# Designing a helical minibinder for single-stranded DNA-binding protein

This site on single-stranded DNA-binding protein poses a mixed chemical problem. Its strands and loops display arginines, whose charges need water or a polar partner, beside tryptophans, whose broad rings favor nonpolar company. An 85-residue helical binder has to accommodate both.

Target sequence: MNKIAATGRVVADAELRFTAAGDPIASFRLASDVGFGDKKTTNWFACQIWGKRGEALAPHLTKGQQVTVFGQLTLREWTNKDGVKAISPDIRVDEIELQGGKQSTAPAKDGGSAPFHVTDEMIPF

Starting binder sequence: SRRERRRRLERRYRRAKRNYLSQRRRKRRLSREYRRYFRRYENGDRSRRMRRILRRLAAEIEETAVKENYYFFEMMNAEQELENL

Computed backbone of the complex, before any changes:
Amino acid sequence: MNKIAATGRVVADAELRFTAAGDPIASFRLASDVGFGDKKTTNWFACQIWGKRGEALAPHLTKGQQVTVFGQLTLREWTNKDGVKAISPDIRVDEIELQGGKQSTAPAKDGGSAPFHVTDEMIPF
Amino acid sequence: SRRERRRRLERRYRRAKRNYLSQRRRKRRLSREYRRYFRRYENGDRSRRMRRILRRLAAEIEETAVKENYYFFEMMNAEQELENL
Repeated sequence: MNKIAATGRVVADAELRFTAAGDPIASFRLASDVGFGDKKTTNWFACQIWGKRGEALAPHLTKGQQVTVFGQLTLREWTNKDGVKAISPDIRVDEIELQGGKQSTAPAKDGGSAPFHVTDEMIPF
Repeated sequence: SRRERRRRLERRYRRAKRNYLSQRRRKRRLSREYRRYFRRYENGDRSRRMRRILRRLAAEIEETAVKENYYFFEMMNAEQELENL
């Protein structure tokens, strides 16, 4: 079990897909910068929000949207055609906060306007 | 040299882009196939064969999505390095 928190921007509009049982999954890619100045690097994550919550959020997860995701990280491994191991970082998103850079009217004191603000008292995550 | 590094990065970018687009096309084809079978499932075909087909397609779509994301990130990393030359 792990918990990851990552802040970044959505790289392309989220896509919906469905499980074998027909449950929706919203998928998007996250660019998360780490470090400062000339030591800054970008980490890339494949993010998934399961269920009706993901379906409802997908129209708002557009290119350039800034978000903070909280969830579980999985390093998905596979072997490419050259026999080399490839790794894709996946986050199953438990909680997400949309940070409205273009329409952020909330002062920092108000805690933002995103409806998915996480509280420590919320169980079970 | 910078010129030699640029050529290596350009090759890396093109290879990553080619693989990304290949996986994206495969994922889209599998998704269309999934939707066709899922409509039959919704319309009453709840057979063991139908459920097996849907499970297989969902698993293939997931595997393909992982590869698509990997190559997309490789493409983006190469592009970023080229911009920094």

All structures and binding effects here are computed, not measured. Each design alters the running best, which at first is the starting binder. Substituted residues always belong to the binder.

## Design 1: Glu62 to Gln, Asn77 to Leu

Q: On helix 2, Glu62 forms salt bridges with target Arg17 and Arg76, close to the like-charged target Asp90. Asn77 hydrogen-bonds to target Trp44. What do Gln62 and Leu77 do?

A: The design scores below the running best. Gln62 has only a hydrogen bond to target Arg17, Leu77 grazes Trp44, and binder Gln80 loses its bond to target Thr42. Losing the salt bridges probably costs more than easing the repulsion gains, though either substitution could be responsible.

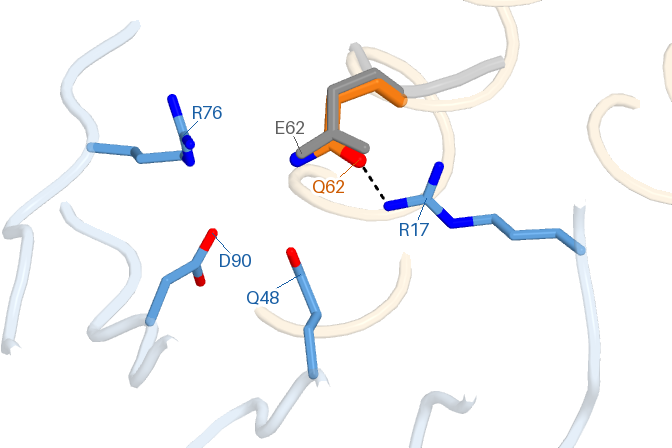
Glu62 to Gln by target Arg17, Arg76 and Asp90, with the old side chain gray, the new one orange and target residues blue. In every panel, a dashed line is a polar contact in that particular model; a bond that most other predictions lack is treated as absent in the text.

## Design 2: Arg55 to Tyr

Q: Arg55, on helix 2, just brushes Ala20 in a target loop. How does tyrosine fare?

A: The substitution is predicted to be harmless, and the running best stays. The binder shifts and Tyr55 rests on Ala20, while binder Tyr34 leaves Ala20 and meets target Phe18. Gains and losses may cancel.

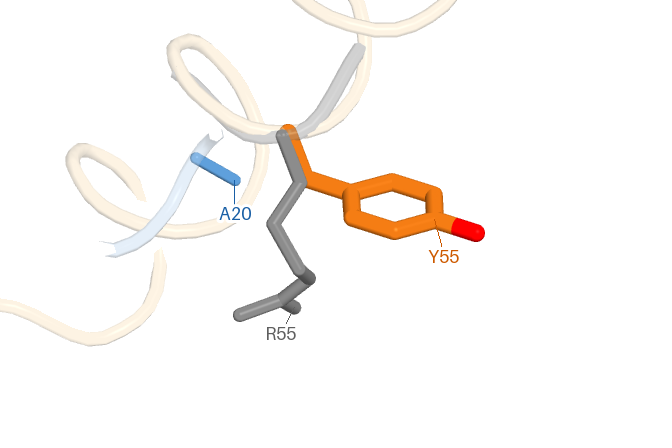
Arg55 to Tyr by target Ala20, with the old binder superimposed on the new pose.

## Design 3: Glu62 to Val, Phe72 to Leu

Q: Glu62 pairs with target Arg17 and Arg76, and Phe72, also on helix 2, lies against target Val11 and Arg29. What follows from Val62 and Leu72?

A: This design scores far below the running best. Val62 makes no lasting contact, and Leu72 retains only Arg29. The binder moves, breaking its Lys27 salt bridge to target Glu15 and its Tyr34 bonds to the target backbone. Both the lost charge and the lost ring plausibly contribute.

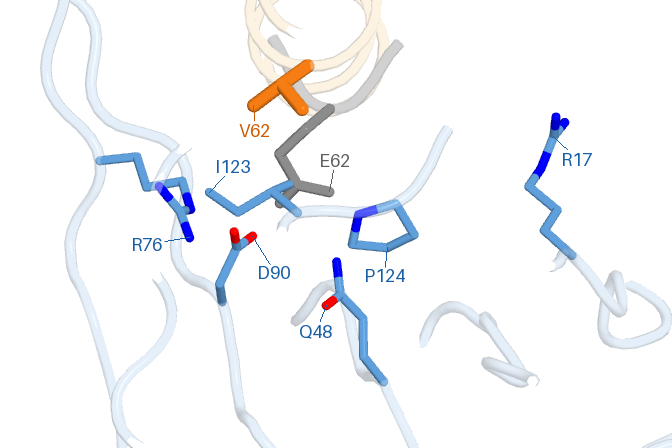
Glu62 to Val near target Arg17, Gln48, Arg76 and Asp90.

## Design 4: Val66 to Tyr, Met76 to Ile

Q: On helix 2, Val66 sits against target Arg76 and Met76 against target Trp44. How do Tyr66 and Ile76 compare?

A: Together they are predicted to be very harmful. The binder cannot be placed reliably, so contacts offer no explanation. A rigid ring at 66 or a branched chain at 76 might fit poorly.

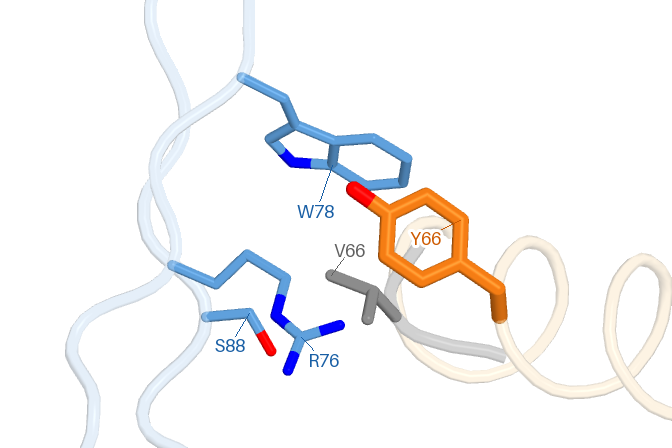
Val66 to Tyr by target Arg76, Trp78 and Ser88.

## Design 5: Leu54 to Met, Arg55 to Lys

Q: Leu54 and Arg55 on helix 2 each skim target Ala20. What happens with Met54 and Lys55?

A: The design scores about level with the running best, which is retained. Met54 settles on Ala20, while Lys55 has no consistent partner. This edge of the interface seems tolerant.

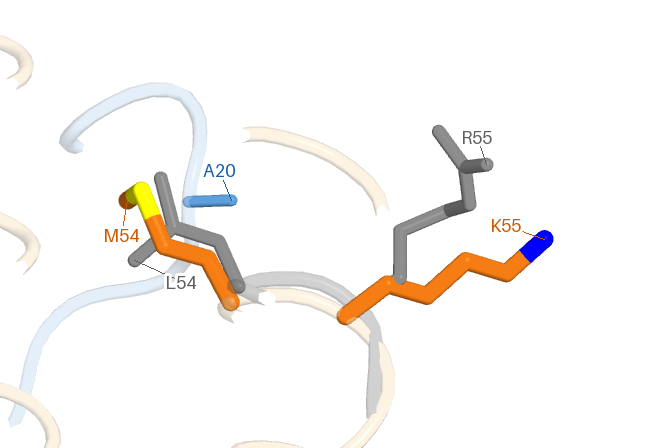
Leu54 to Met and Arg55 to Lys by target Ala20.

## Design 6: Glu68 to Pro

Q: Glu68, within helix 2, forms a salt bridge with target Arg29. What does proline do here?

A: It scores far below the running best, and no dependable binding position emerges. Proline removes both the charge and a backbone hydrogen-bond donor that the helix needs, so the likely damage goes beyond the salt bridge.

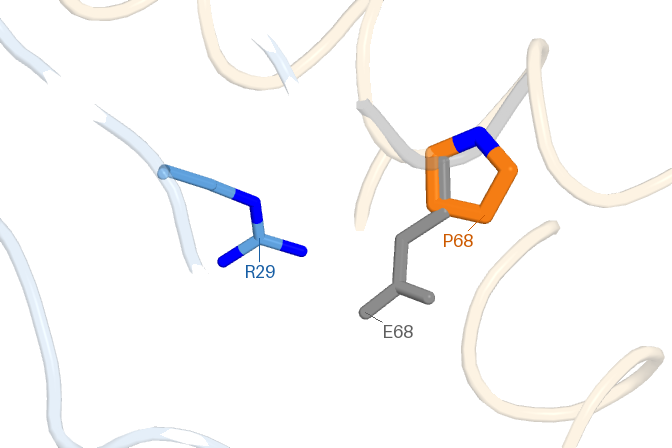
Glu68 to Pro by target Arg29, with the variant superimposed on the earlier design's pose.

## Design 7: Phe72 to Asp

Q: Phe72 covers target Val11 and Arg29. How does aspartate compare?

A: The substitution is predicted to be very harmful. Asp72 forms a salt bridge with Arg29, but binder Glu68 loses its own. Asp72 also misses Val11, which binder Met76 now touches. Apparently one ion pair merely replaces another while the ring's broad nonpolar surface is lost, which fits the design containing Leu72.

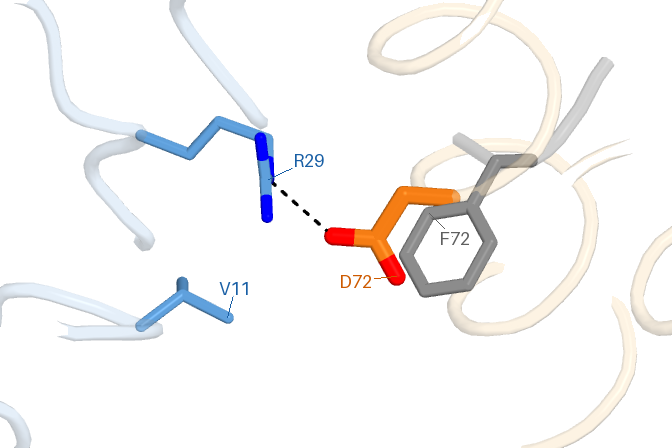
Phe72 to Asp by target Val11 and Arg29.

## Design 8: Gln80 to Asn

Q: Gln80, late in helix 2, hydrogen-bonds to target Thr42. What is the effect of a shorter amide?

A: Shortening it is predicted to be harmless, leaving the running best in place. Asn80 only grazes target Thr42 and Trp44, so the bond seems dispensable. Binder Glu62 also loses its bridge to target Arg17, and the contacts do not explain why this costs so little.

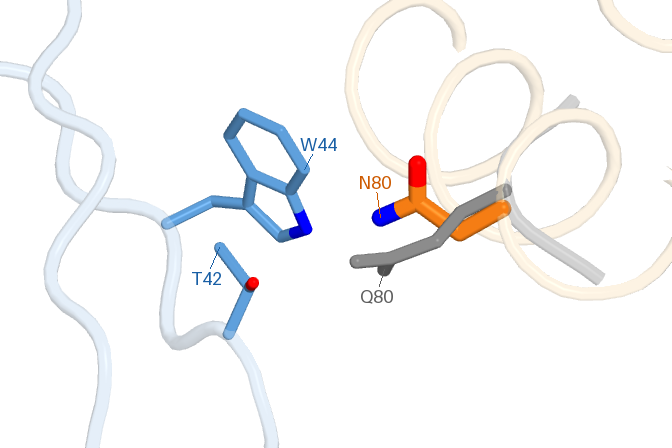
Gln80 to Asn by target Thr42 and Trp44.

## Design 9: Glu62 to Asp

Q: Glu62 bridges target Arg17 and Arg76 near target Asp90. What is the effect of a shorter acid?

A: The design scores above the running best and replaces it. Asp62 keeps both salt bridges without the close approach to Asp90, and binder Phe73 gains contact with target Pro89. The shorter chain probably preserves attraction while reducing repulsion.

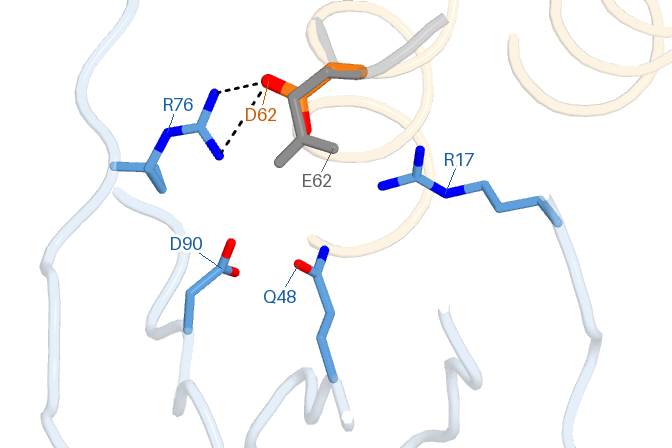
Glu62 to Asp by target Arg17, Arg76 and Asp90.

## Design 10: Tyr20 to Leu, Phe38 to Tyr

Q: On helix 1, Tyr20 lightly touches target Arg29 and Phe38 rests on target Gly22. How do Leu20 and Tyr38 fare?

A: The pair is predicted to be harmful. The binder shifts, Leu20 has no stable contact, and Tyr38 still lies on Gly22. These small contact changes do not explain the decline or identify its source.

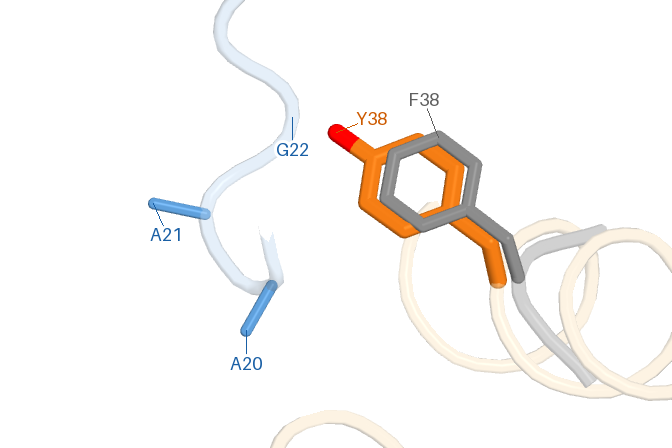
Phe38 to Tyr by target Ala20, Ala21 and Gly22.

## Design 11: Val66 to Asn, Lys67 to Phe

Q: Val66 touches target Arg76, and its neighbor Lys67 lies along target Trp78. What do Asn66 and Phe67 bring?

A: The result scores far below the running best. Asn66 hydrogen-bonds to Arg76 and touches Trp78, while Phe67 meets target Trp78, Asn80 and Lys81. However, the binder moves, its Asp62 loses Arg76, its Tyr71 leaves Trp78, and its Glu68 approaches the like-charged target Glu15. The new contacts seem to come at the expense of better ones.

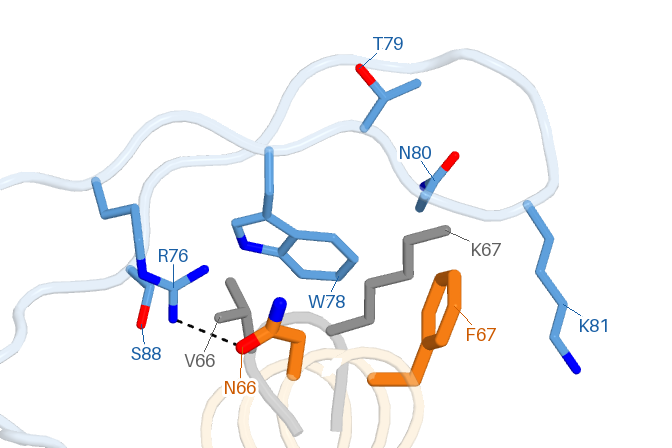
Val66 to Asn and Lys67 to Phe by target Arg76, Trp78, Asn80 and Lys81.

## Design 12: Asp62 to Trp, Val66 to Trp

Q: Asp62 pairs with target Arg17 and Arg76, and Val66 touches Arg76. What happens with tryptophan at both positions?

A: A large harmful effect is predicted. In a shifted pose, Trp62 lies on target Arg17 and Trp66 spreads over target Arg76, Glu77, Trp78 and Ser88. The added surface probably cannot repay the lost salt bridges, and bulk may also displace the helix.

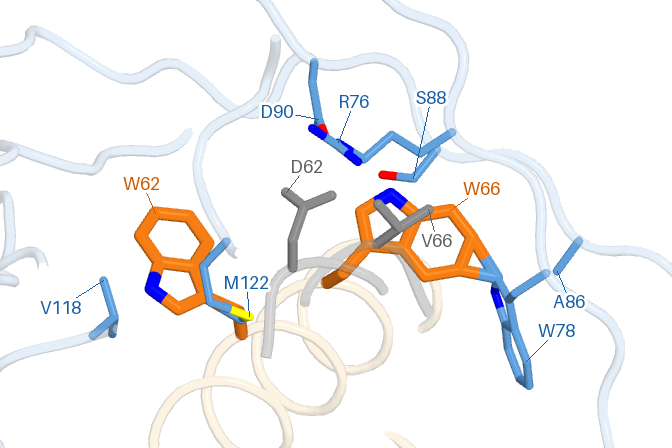
Asp62 to Trp and Val66 to Trp near target Arg76, Trp78, Ser88 and Asp90.

## Design 13: Lys67 to Gln

Q: Lys67 lies along target Trp78. How does glutamine compare?

A: It scores about the same as the running best and is not carried forward. The binder shifts, but Gln67 still touches Trp78, now joined by binder Val66. The positive charge seems unnecessary, perhaps because either chain can lie along the ring.

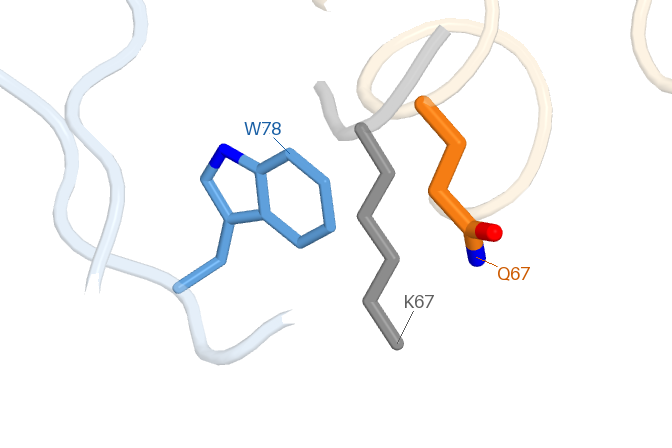
Lys67 to Gln by target Trp78.

## Design 14: Asn77 to Tyr, Gln80 to Glu

Q: Asn77 hydrogen-bonds to target Trp44, and Gln80 to target Thr42. What follows from Tyr77 and Glu80?

A: The pair is predicted to be helpful and gives the new running best. Tyr77 rests against Trp44, binder Phe72 now reaches it too, and Glu80 bonds to target Thr41. Fuller cover of the tryptophan is a plausible reason, since the earlier Leu77 hardly reached it, but neither substitution is tested alone.

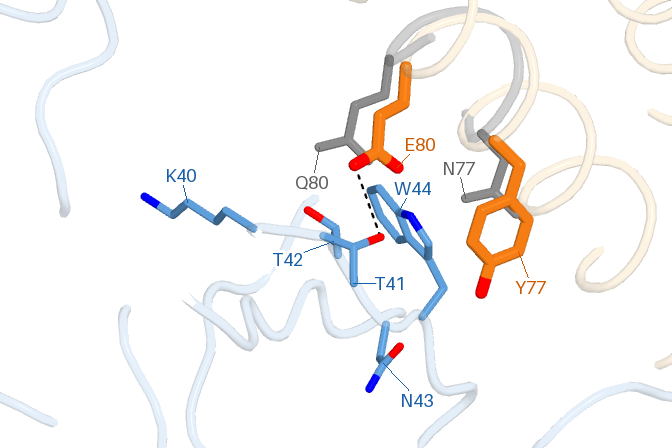
Asn77 to Tyr and Gln80 to Glu by target Thr41, Thr42 and Trp44.

## Design 15: Lys17 to Arg, Val66 to Met

Q: Lys17 on helix 1 has no regular target contact, and Val66 touches target Arg76. How do arginine at 17 and methionine at 66 fare?

A: This design scores above the running best and takes its place. Binder Arg17 likewise finds no partner, whereas Met66 spans target Arg76, Trp78 and Ser88, and binder Tyr70 gains target Ile87. Flexible, nonpolar methionine may suit this space better than a ring or a short amide, although every substitution at 66 comes paired with another.

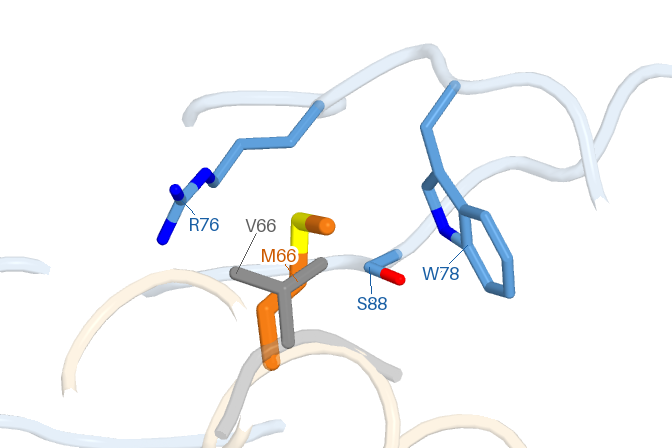
Val66 to Met by target Arg76, Trp78 and Ser88.

## Design 16: Phe38 to Leu, Met76 to Gly

Q: Phe38 rests on target Gly22, and Met76 on target Trp44. What do Leu38 and Gly76 do?

A: They are predicted to be very harmful together. Leu38 loses Gly22, Gly76 scarcely meets Trp44, and binder Tyr34 leaves target Phe18. Packing thins on both helices, and glycine may also loosen helix 2.

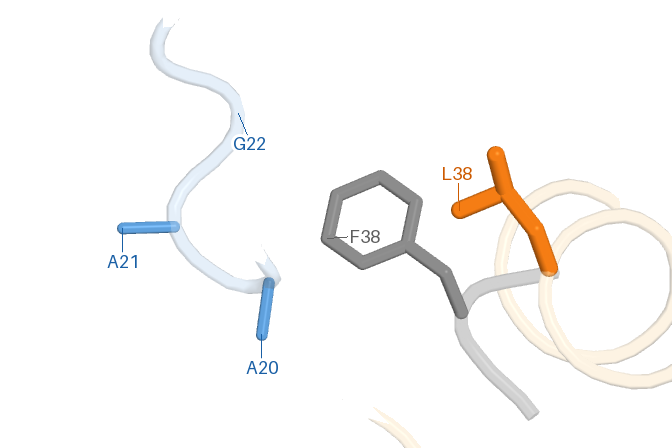
Phe38 to Leu by target Ala20, Ala21 and Gly22.

## Design 17: Tyr20 to Asp, Phe73 to Gln

Q: Tyr20 brushes target Arg29, while Phe73 on helix 2 nestles among target Arg29, Trp44, Phe45, Ala46 and Pro89. What happens with Asp20 and Gln73?

A: The design scores far below the running best, and its placement is uncertain. Putting a polar amide in that largely nonpolar hollow is the likelier cause, though Asp20 may contribute.

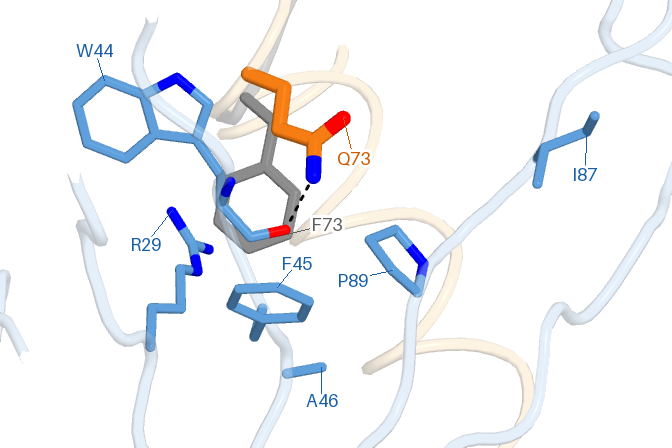
Phe73 to Gln by target Arg29, Trp44, Phe45, Ala46 and Pro89.

## The final design

Design 15 is the overall best and scores far above the start, with a confidently predicted interface. It carries Lys17 to Arg, Glu62 to Asp, Val66 to Met, Asn77 to Tyr and Gln80 to Glu.

Final binder sequence: SRRERRRRLERRYRRARRNYLSQRRRKRRLSREYRRYFRRYENGDRSRRMRRILRRLAAEIDETAMKENYYFFEMMYAEEELENL

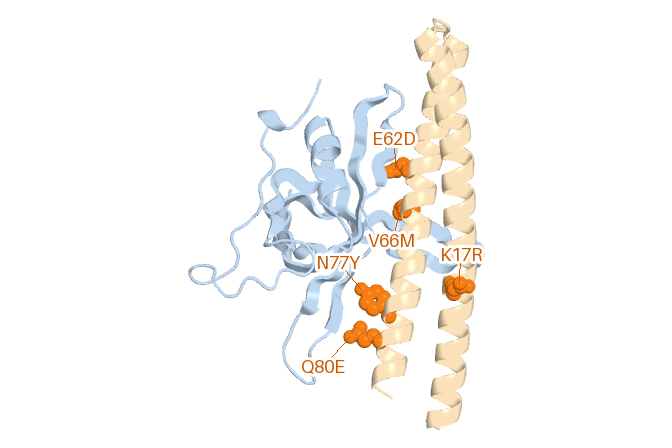
The final complex, with the target pale blue, the binder pale orange and side chains that differ from the start as orange spheres.

## What this target wants from a binder

The predictions favor nonpolar cover for both target tryptophans, supplied by helix 2. Around target Trp44, they favor the binder's aromatic Phe72, Phe73 and Tyr77, together with Met76. Around target Trp78, they favor flexible Met66 beside binder Tyr70 and Tyr71, with lysine or glutamine at 67.

For the target's arginines, the predictions favor well-placed acids: a short Asp62 for Arg17 and Arg76, and Glu68 for Arg29. On helix 1, binder Lys27 pairs with target Glu15, while Tyr34 and Phe38 hold the stretch from target Phe18 to Gly22. Binder positions 54, 55 and 80 appear forgiving.

The single substitutions argue against proline at 68 and against trading the ring at 72 for an acid. More tentatively, the paired ones argue against an uncharged residue at 62, a ring or short amide at 66, a polar residue at 73, isoleucine or glycine at 76, and replacing Tyr20 or Phe38. Extra contacts are not predicted to help when they displace the established salt bridges and aromatic packing.